Researcher: The target is a nucleotidyltransferase domain-containing protein from the Bacteroidota/Chlorobiota group, a family whose members typically transfer nucleotides onto other molecules. The binder is a 90-residue helical miniprotein. Every structure and binding effect we discuss is a computed prediction, not a measurement.

Target sequence: MPYGLSENILRQLTAVFDKYIQINEVILYGSRAKGNYNEGSDIDLTIVGDQLDFSILQQVNTDIDQLNLPWLFDISDYKTINNKKLIDHINRVGITIYKEEQ

Starting binder sequence: MSEEAEKIFEKIRNQVENMLKYLRELVEENNYDISIMSEVVQKIKKFKHEQYEEVKDKLDEKYLYRVQDILRKSFKTFLENLYEKLKEEN

Folding the sequences together gives this model.
């Protein structure tokens, strides 16, 4: 399983993301995207969406927590990231796990 | 940064330390059985939700980003280390 995420888990995550028209793309990054992780590692996600705001981000967090998956998810809004090292990391190793249908 | 926001952040950090102590005791009481990992994760999720809910109406949104950042970072190392310990014990 790439990144420790099965097809079934990706399907459950996709079902959550599909509820929000504000989500254009979700990018996996961090230790799981680099392949340097263990089963205790967080799943680091950043969400691309011009209309995404803090309230929607918290709703996404709650929906994902309610899936009762055995990991913590770290979910951020890509456009609010101002740490250049983090942006460079995401651009270099980030893996798109969700993209809205056109 | 307001003095009141800083008091709230410090309270949350203290509650995190109490939660970490509790989680370490829980794992020890269960003899480091790897099956405890899921329960630990769910307890952390509940704790983070409760901490956020307690302060969400007391702070402006920019400070709520800080609250979520504190809560997010506080358990990352703990969980990675716990998994390695559980793997060694099982």

What does the site look like?

Modeller: On the target, Phe54, Leu57 and Gln58 lie on a helix, with Asn61 and Asp65 further along. Leu69 to Leu72 form a loop with greasy side chains and exposed backbone. Asp42, Asp44 and Asp74 make another part acidic, and Asn38 to Gly40 form a polar loop. The binder covers all this with its helices 2 and 3.

Researcher: The first step combines three substitutions on binder helix 3: E61Y, L64W and E80N. What happens?

Modeller: The variant is predicted to bind much more weakly, so the parent stays. In the parent, Glu61 and Leu64 both lie against target Phe54, while Glu80 hydrogen-bonds to Asn38 through its backbone and also bonds to Ser41. The variant's modelled pose is too uncertain to read new contacts from. Two bulky aromatics may crowd Phe54, but the three effects can't be separated.

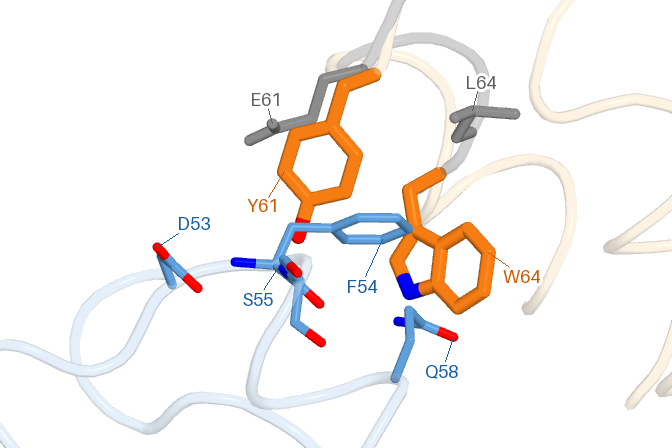
E61Y and L64W laid onto the parent's pose, near target Asp53, Phe54, Ser55 and Gln58; the old side chains are gray, the new ones orange and the target's residues blue. Dashes in these pictures mark polar contacts in a single prediction; a bond that most other predictions lack is treated as absent in the text.

Researcher: The next step pairs L64Y with E84L, near the end of helix 3. How does it fare?

Modeller: It is predicted to bind more weakly, and the parent is kept. Tyr64 still rests against Phe54, as Leu64 does. At the other position, Glu84 hydrogen-bonds to target Asn38, whereas Leu84 only grazes it. A likely reason is that leucine's side chain can't form that bond, though L64Y may contribute too.

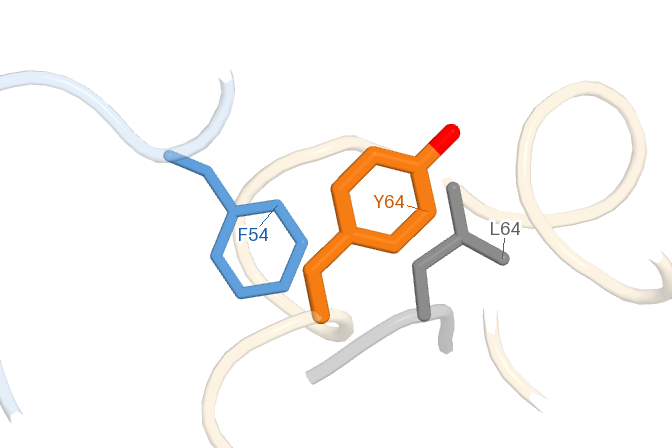
L64Y beside target Phe54.

Researcher: Now K45R on helix 2 and L79K on helix 3, together?

Modeller: This pair is predicted to be severely damaging, and the parent stands. Lys45 normally lies along Asp65 and Leu72, and its side chain hydrogen-bonds to the backbone of Leu69 and Trp71. Leu79 sits against Gly40 and Leu72. No reliable pose emerges for the variant. Putting a charge in place of greasy Leu79 plausibly hurts, but the arginine's share is unknown.

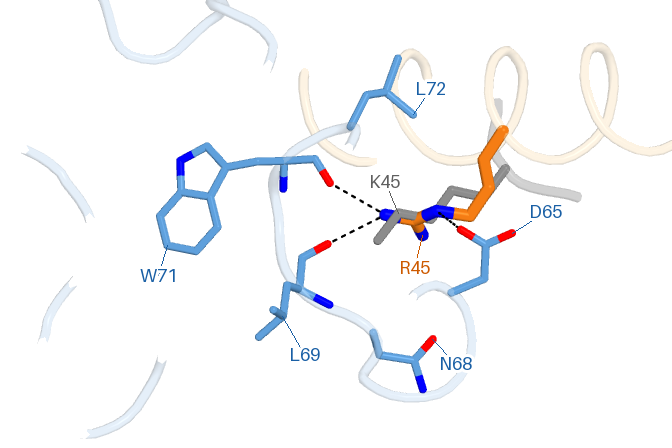
K45R near target Asp65, Asn68, Leu69, Trp71 and Leu72.

Researcher: What about Q42W and K45F on helix 2, with E80S on helix 3?

Modeller: The trio is predicted to bind much more weakly, so nothing carries forward. In the parent, the side chains of Gln42 and Lys45 both hydrogen-bond to the target's loop backbone, at Leu69 for Gln42 and at Leu69 and Trp71 for Lys45. Neither tryptophan nor phenylalanine is a good substitute for that polar role, which may explain part of the loss. The modelled pose is too unsure to say more, or to judge E80S separately.

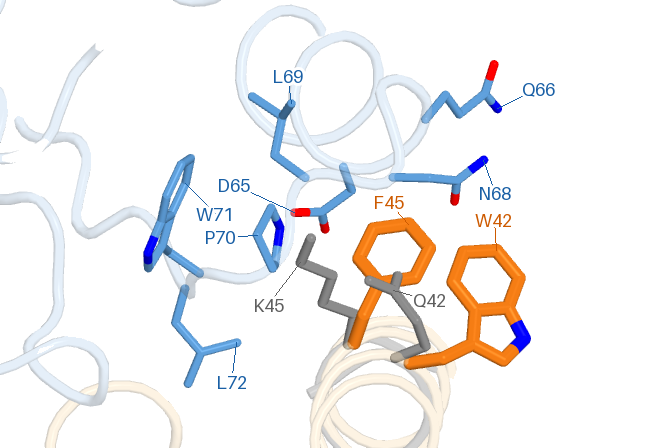
Q42W and K45F laid onto the parent's pose, near target Asp65, Gln66, Asn68, Leu69, Pro70, Trp71 and Leu72.

Researcher: Next come K76F and E80R, both on helix 3.

Modeller: Together they are predicted to be strongly damaging; the parent remains. Lys76 forms a salt bridge with target Asp44 and lies against Asp42. Phenylalanine has no charge to offer these acids, a probable cause of the loss. Glu80 is replaced as well, so the blame may be shared, and the variant has no trustworthy interface to compare.

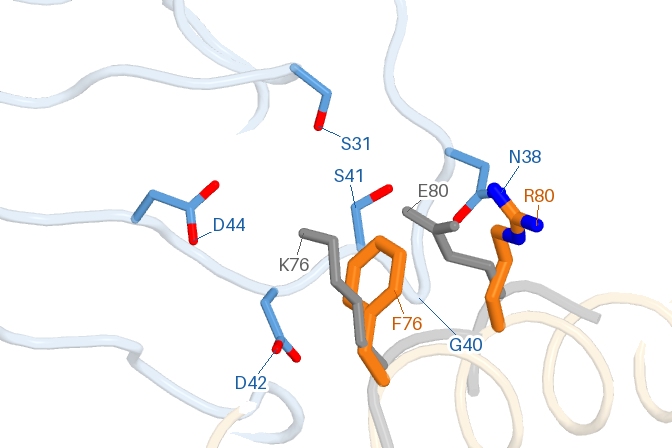
K76F and E80R near target Ser31, Asn38, Gly40, Ser41, Asp42 and Asp44.

Researcher: A single substitution now: Y83Q, late in helix 3.

Modeller: Binding is predicted to become much weaker, and the parent is unchanged. Tyr83 lies across Asn38 and Glu39 on the target's polar loop. Glutamine is smaller and lacks the aromatic ring, so it probably covers this loop less well. The model gives no dependable placement for it.

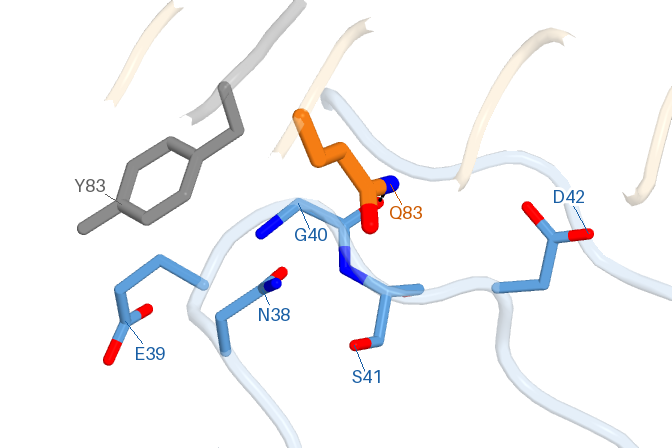
Y83Q near target Asn38, Glu39, Gly40, Ser41 and Asp42.

Researcher: And Q68Y, in the middle of helix 3?

Modeller: This one is predicted to bind more tightly, and it becomes the new parent. Gln68 touches Phe54 and Gln58 and hydrogen-bonds to Gln58. Tyr68 keeps Phe54, reaches Leu57 and Asn61, and bonds through its side chain to the backbone of Ile75. The larger aromatic side chain likely covers more of the greasy surface while keeping a polar group.

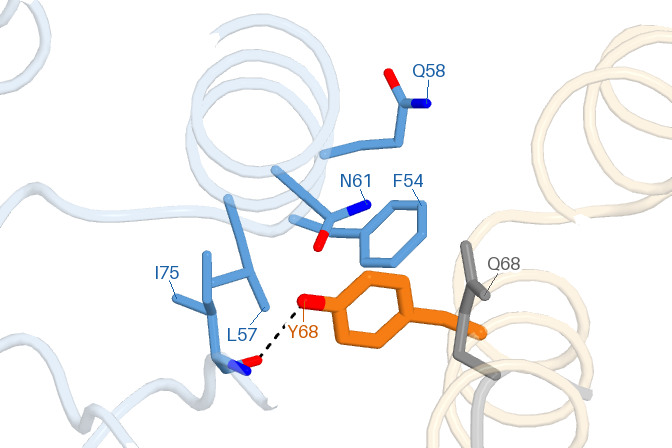
Q68Y near target Phe54, Leu57, Gln58, Asn61 and Ile75.

Researcher: With Tyr68 in place, the next step is K45E plus Y52E, both on helix 2.

Modeller: The pair is predicted to bind far more weakly, so the Tyr68 parent holds. Lys45 sits by acidic Asp65, where glutamate would bring like charge. Tyr52 rests against Phe54 and Gln58, and glutamate is a poor match for Phe54's ring. Either change could account for the loss; the uncertain pose doesn't tell us which.

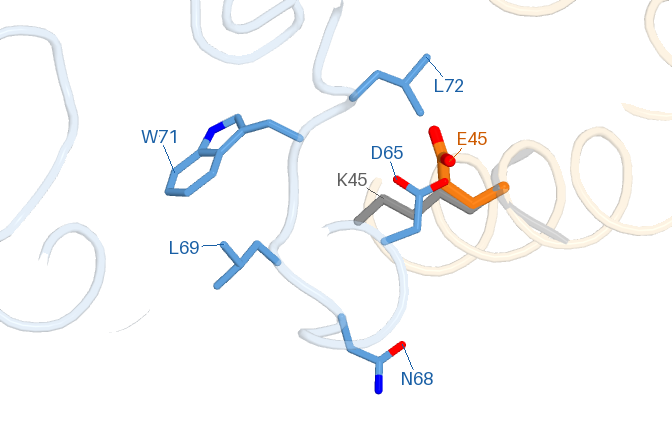
K45E laid onto the parent's pose, near target Asp65, Asn68, Leu69, Trp71 and Leu72.

Researcher: Then S38P and K48R on helix 2, with R72M on helix 3?

Modeller: The combination is predicted to be advantageous, and all three substitutions carry forward. Residue 38 has no steady target contact before or after. Lys48 only skims Leu72 and Phe73, while Arg48's side chain hydrogen-bonds to the backbone of Phe73. Met72 still touches Asp74 but gives up Arg72's salt bridge, and binder Lys73 now forms one with Asp74. The new Arg48 bond may help, though the gain can't be assigned to one substitution.

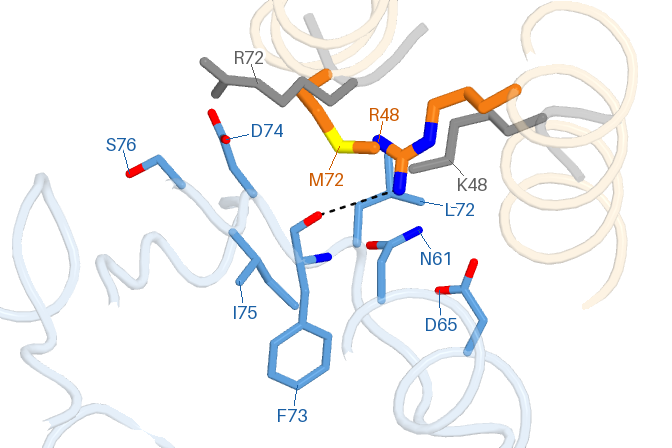
K48R and R72M near target Asn61, Asp65, Leu72, Phe73, Asp74, Ile75 and Ser76.

Researcher: On that parent, what does I44A do on helix 2?

Modeller: It is predicted to bind much more weakly, and the parent stays. Ile44 rests against target Leu72; Ala44 has no steady contact. Alanine is probably too short to fill the space. Contacts made by Tyr68, Leu79 and Glu80 thin out as well.

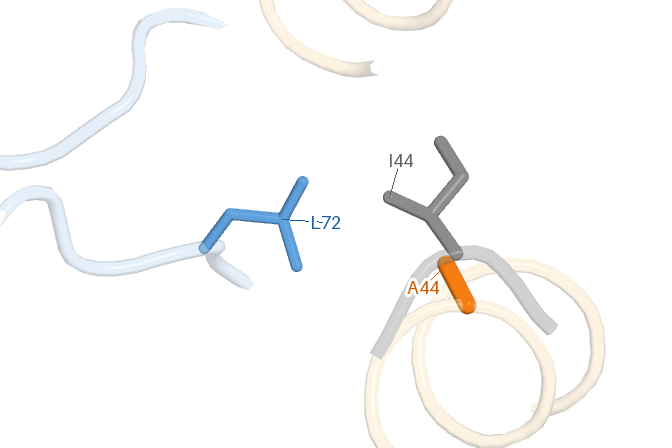
I44A beside target Leu72.

Researcher: E61F alone, on helix 3?

Modeller: Strongly damaging, by prediction, so Glu61 is retained. Both Glu61 and Phe61 lie against Phe54, and the only listed loss is Tyr68's contact with Ile75. These contacts don't account for so large a drop.

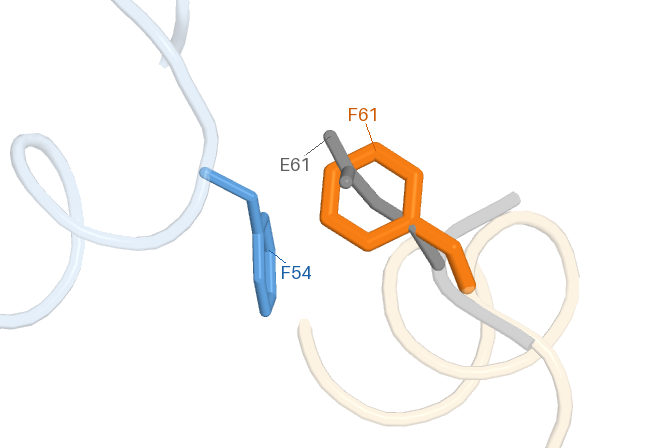
E61F beside target Phe54.

Researcher: Next, M37F and Y52I, both on helix 2.

Modeller: This pair is predicted to bind much more tightly, and it becomes the parent. Met37 has no steady target contact, whereas Phe37 reaches Gly40. Ile52 keeps Tyr52's contacts with Phe54 and Gln58. Arg48 also gains a hydrogen bond to Asn61 and a salt bridge with Asp65, although Tyr68 loses its contacts with Leu57 and Ile75. Added greasy contact at 37 may contribute, but the two substitutions aren't tested apart.

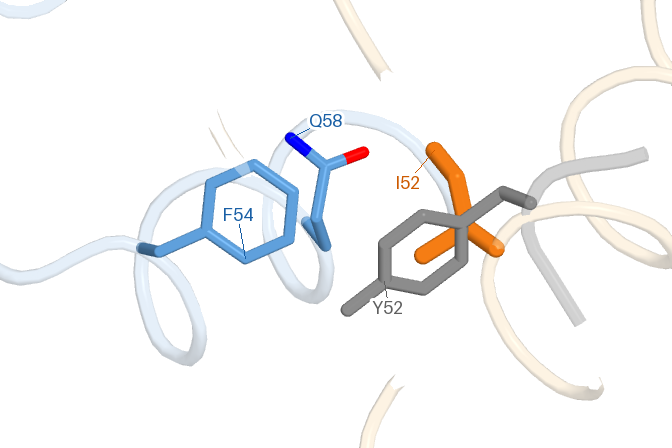
Y52I near target Phe54 and Gln58.

Researcher: Does K45M on helix 2 change anything?

Modeller: It is predicted to bind more weakly, so Lys45 remains. Met45 still lies along Asp65 and Leu72, but loses the side-chain hydrogen bonds to the backbone of Leu69 and Trp71. Methionine can't replace those bonds or lysine's charge, which probably outweighs the contact it keeps.

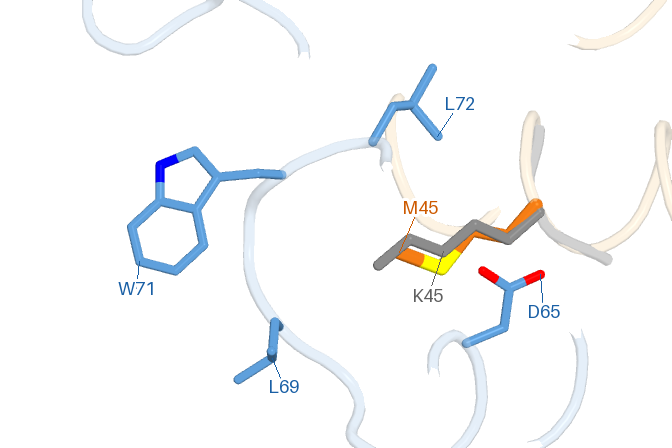
K45M near target Asp65, Leu69, Trp71 and Leu72.

Researcher: What if K45R returns, joined by Y68R and L79E on helix 3?

Modeller: The trio is predicted to be severely damaging, and the parent is kept. Arg45 retains the loop bonds and gains a salt bridge with Asp65, but no longer touches Leu72. Arg68 makes several polar contacts with the target helix, yet loses Tyr68's bond to Asp74. Glu79 still reaches Leu72, now with its negative charge close to Asp42. That repulsion is a plausible cost, though not a proven sole cause.

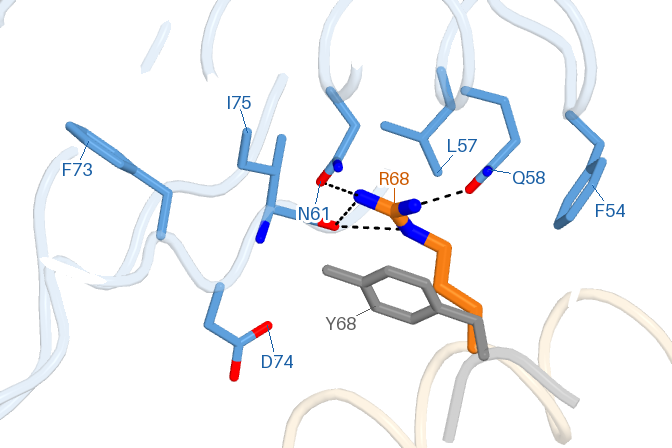
Y68R near target Phe54, Leu57, Gln58, Asn61, Phe73, Asp74 and Ile75.

Researcher: Now R48F on helix 2, with E61V and K76R on helix 3?

Modeller: Together they are predicted to bind much more weakly; the parent stands. Phe48 loses Arg48's salt bridge with Asp65 and its hydrogen bonds to Asn61 and the Phe73 backbone. Val61 keeps contact with Phe54 but not Glu61's bond to that residue's backbone. Arg76 preserves the salt bridges with Asp42, Asp44 and Asp74. Losing Arg48's charge and bonds is a likely contributor, but the substitutions aren't separated.

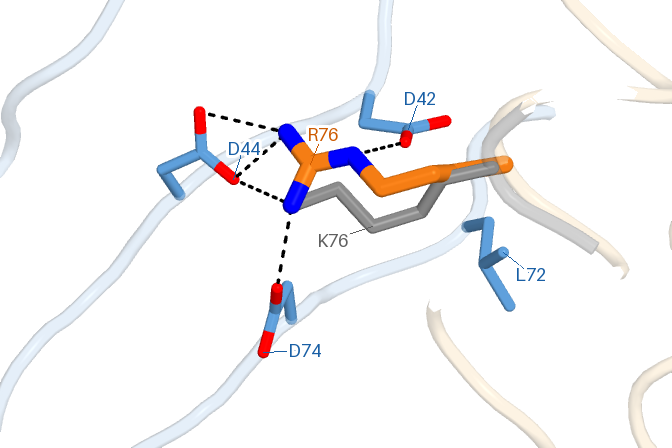
K76R near target Asp42, Asp44, Leu72 and Asp74.

Researcher: And I44A again, this time with E61V and L79Q?

Modeller: This is predicted to be strongly damaging, so the parent is unchanged. Ala44 and Gln79 both still touch Leu72, and Val61 still touches Phe54. However, Glu61's bond to the Phe54 backbone goes, as do Gln42's bond to the Leu69 backbone and Arg48's links to Asn61 and Asp65. Less greasy bulk around Leu72 may matter, but no single substitution can be blamed.

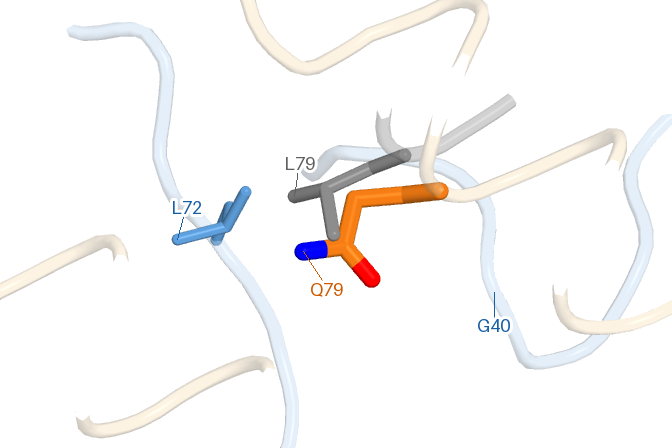
L79Q near target Gly40 and Leu72.

Researcher: Which design stands as the overall best?

Modeller: The parent formed by M37F and Y52I. It also carries S38P, K48R, Q68Y and R72M, and is predicted to bind much more tightly than the starting design, with a confidently modelled interface.

Final binder sequence: MSEEAEKIFEKIRNQVENMLKYLRELVEENNYDISIFPEVVQKIKKFRHEQIEEVKDKLDEKYLYRVYDILMKSFKTFLENLYEKLKEEN

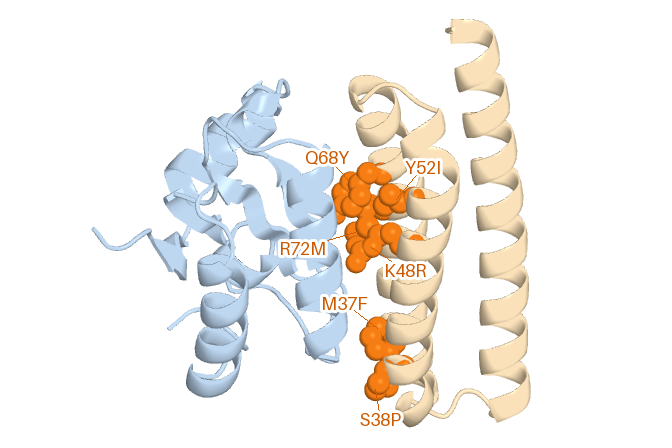
The whole final complex, with the target pale blue, the binder pale orange and the side chains that differ from the start shown as orange spheres.

Researcher: So what does this target want from a binder?

Modeller: The predictions favor a lysine at 45, beside Asp65 and the Leu69–Trp71 backbone: methionine alone weakens binding, and steps containing arginine, phenylalanine or glutamate there also fail. Position 44 needs greasy bulk against Leu72, since alanine alone is damaging. Leucine at 79 looks sensible for the same area, though its replacements are tested only in combinations.

Around Phe54, tyrosine at 68 is the clearest gain, and isoleucine at 52 belongs to a favorable pair. Glutamate is best kept at 61: phenylalanine alone is damaging, for reasons the contacts leave open, and tyrosine and valine appear only in losing combinations.

Near the acidic residues, arginine at 48 and lysine at 76 are the favored choices, with less certainty because neither is isolated. At the polar loop, keep tyrosine at 83, where glutamine alone is damaging, and more tentatively glutamate at 80 and 84. Above all, avoid negative charge facing the target's aspartates, and avoid trading a side chain that bonds to the loop backbone for one that can only make greasy contact.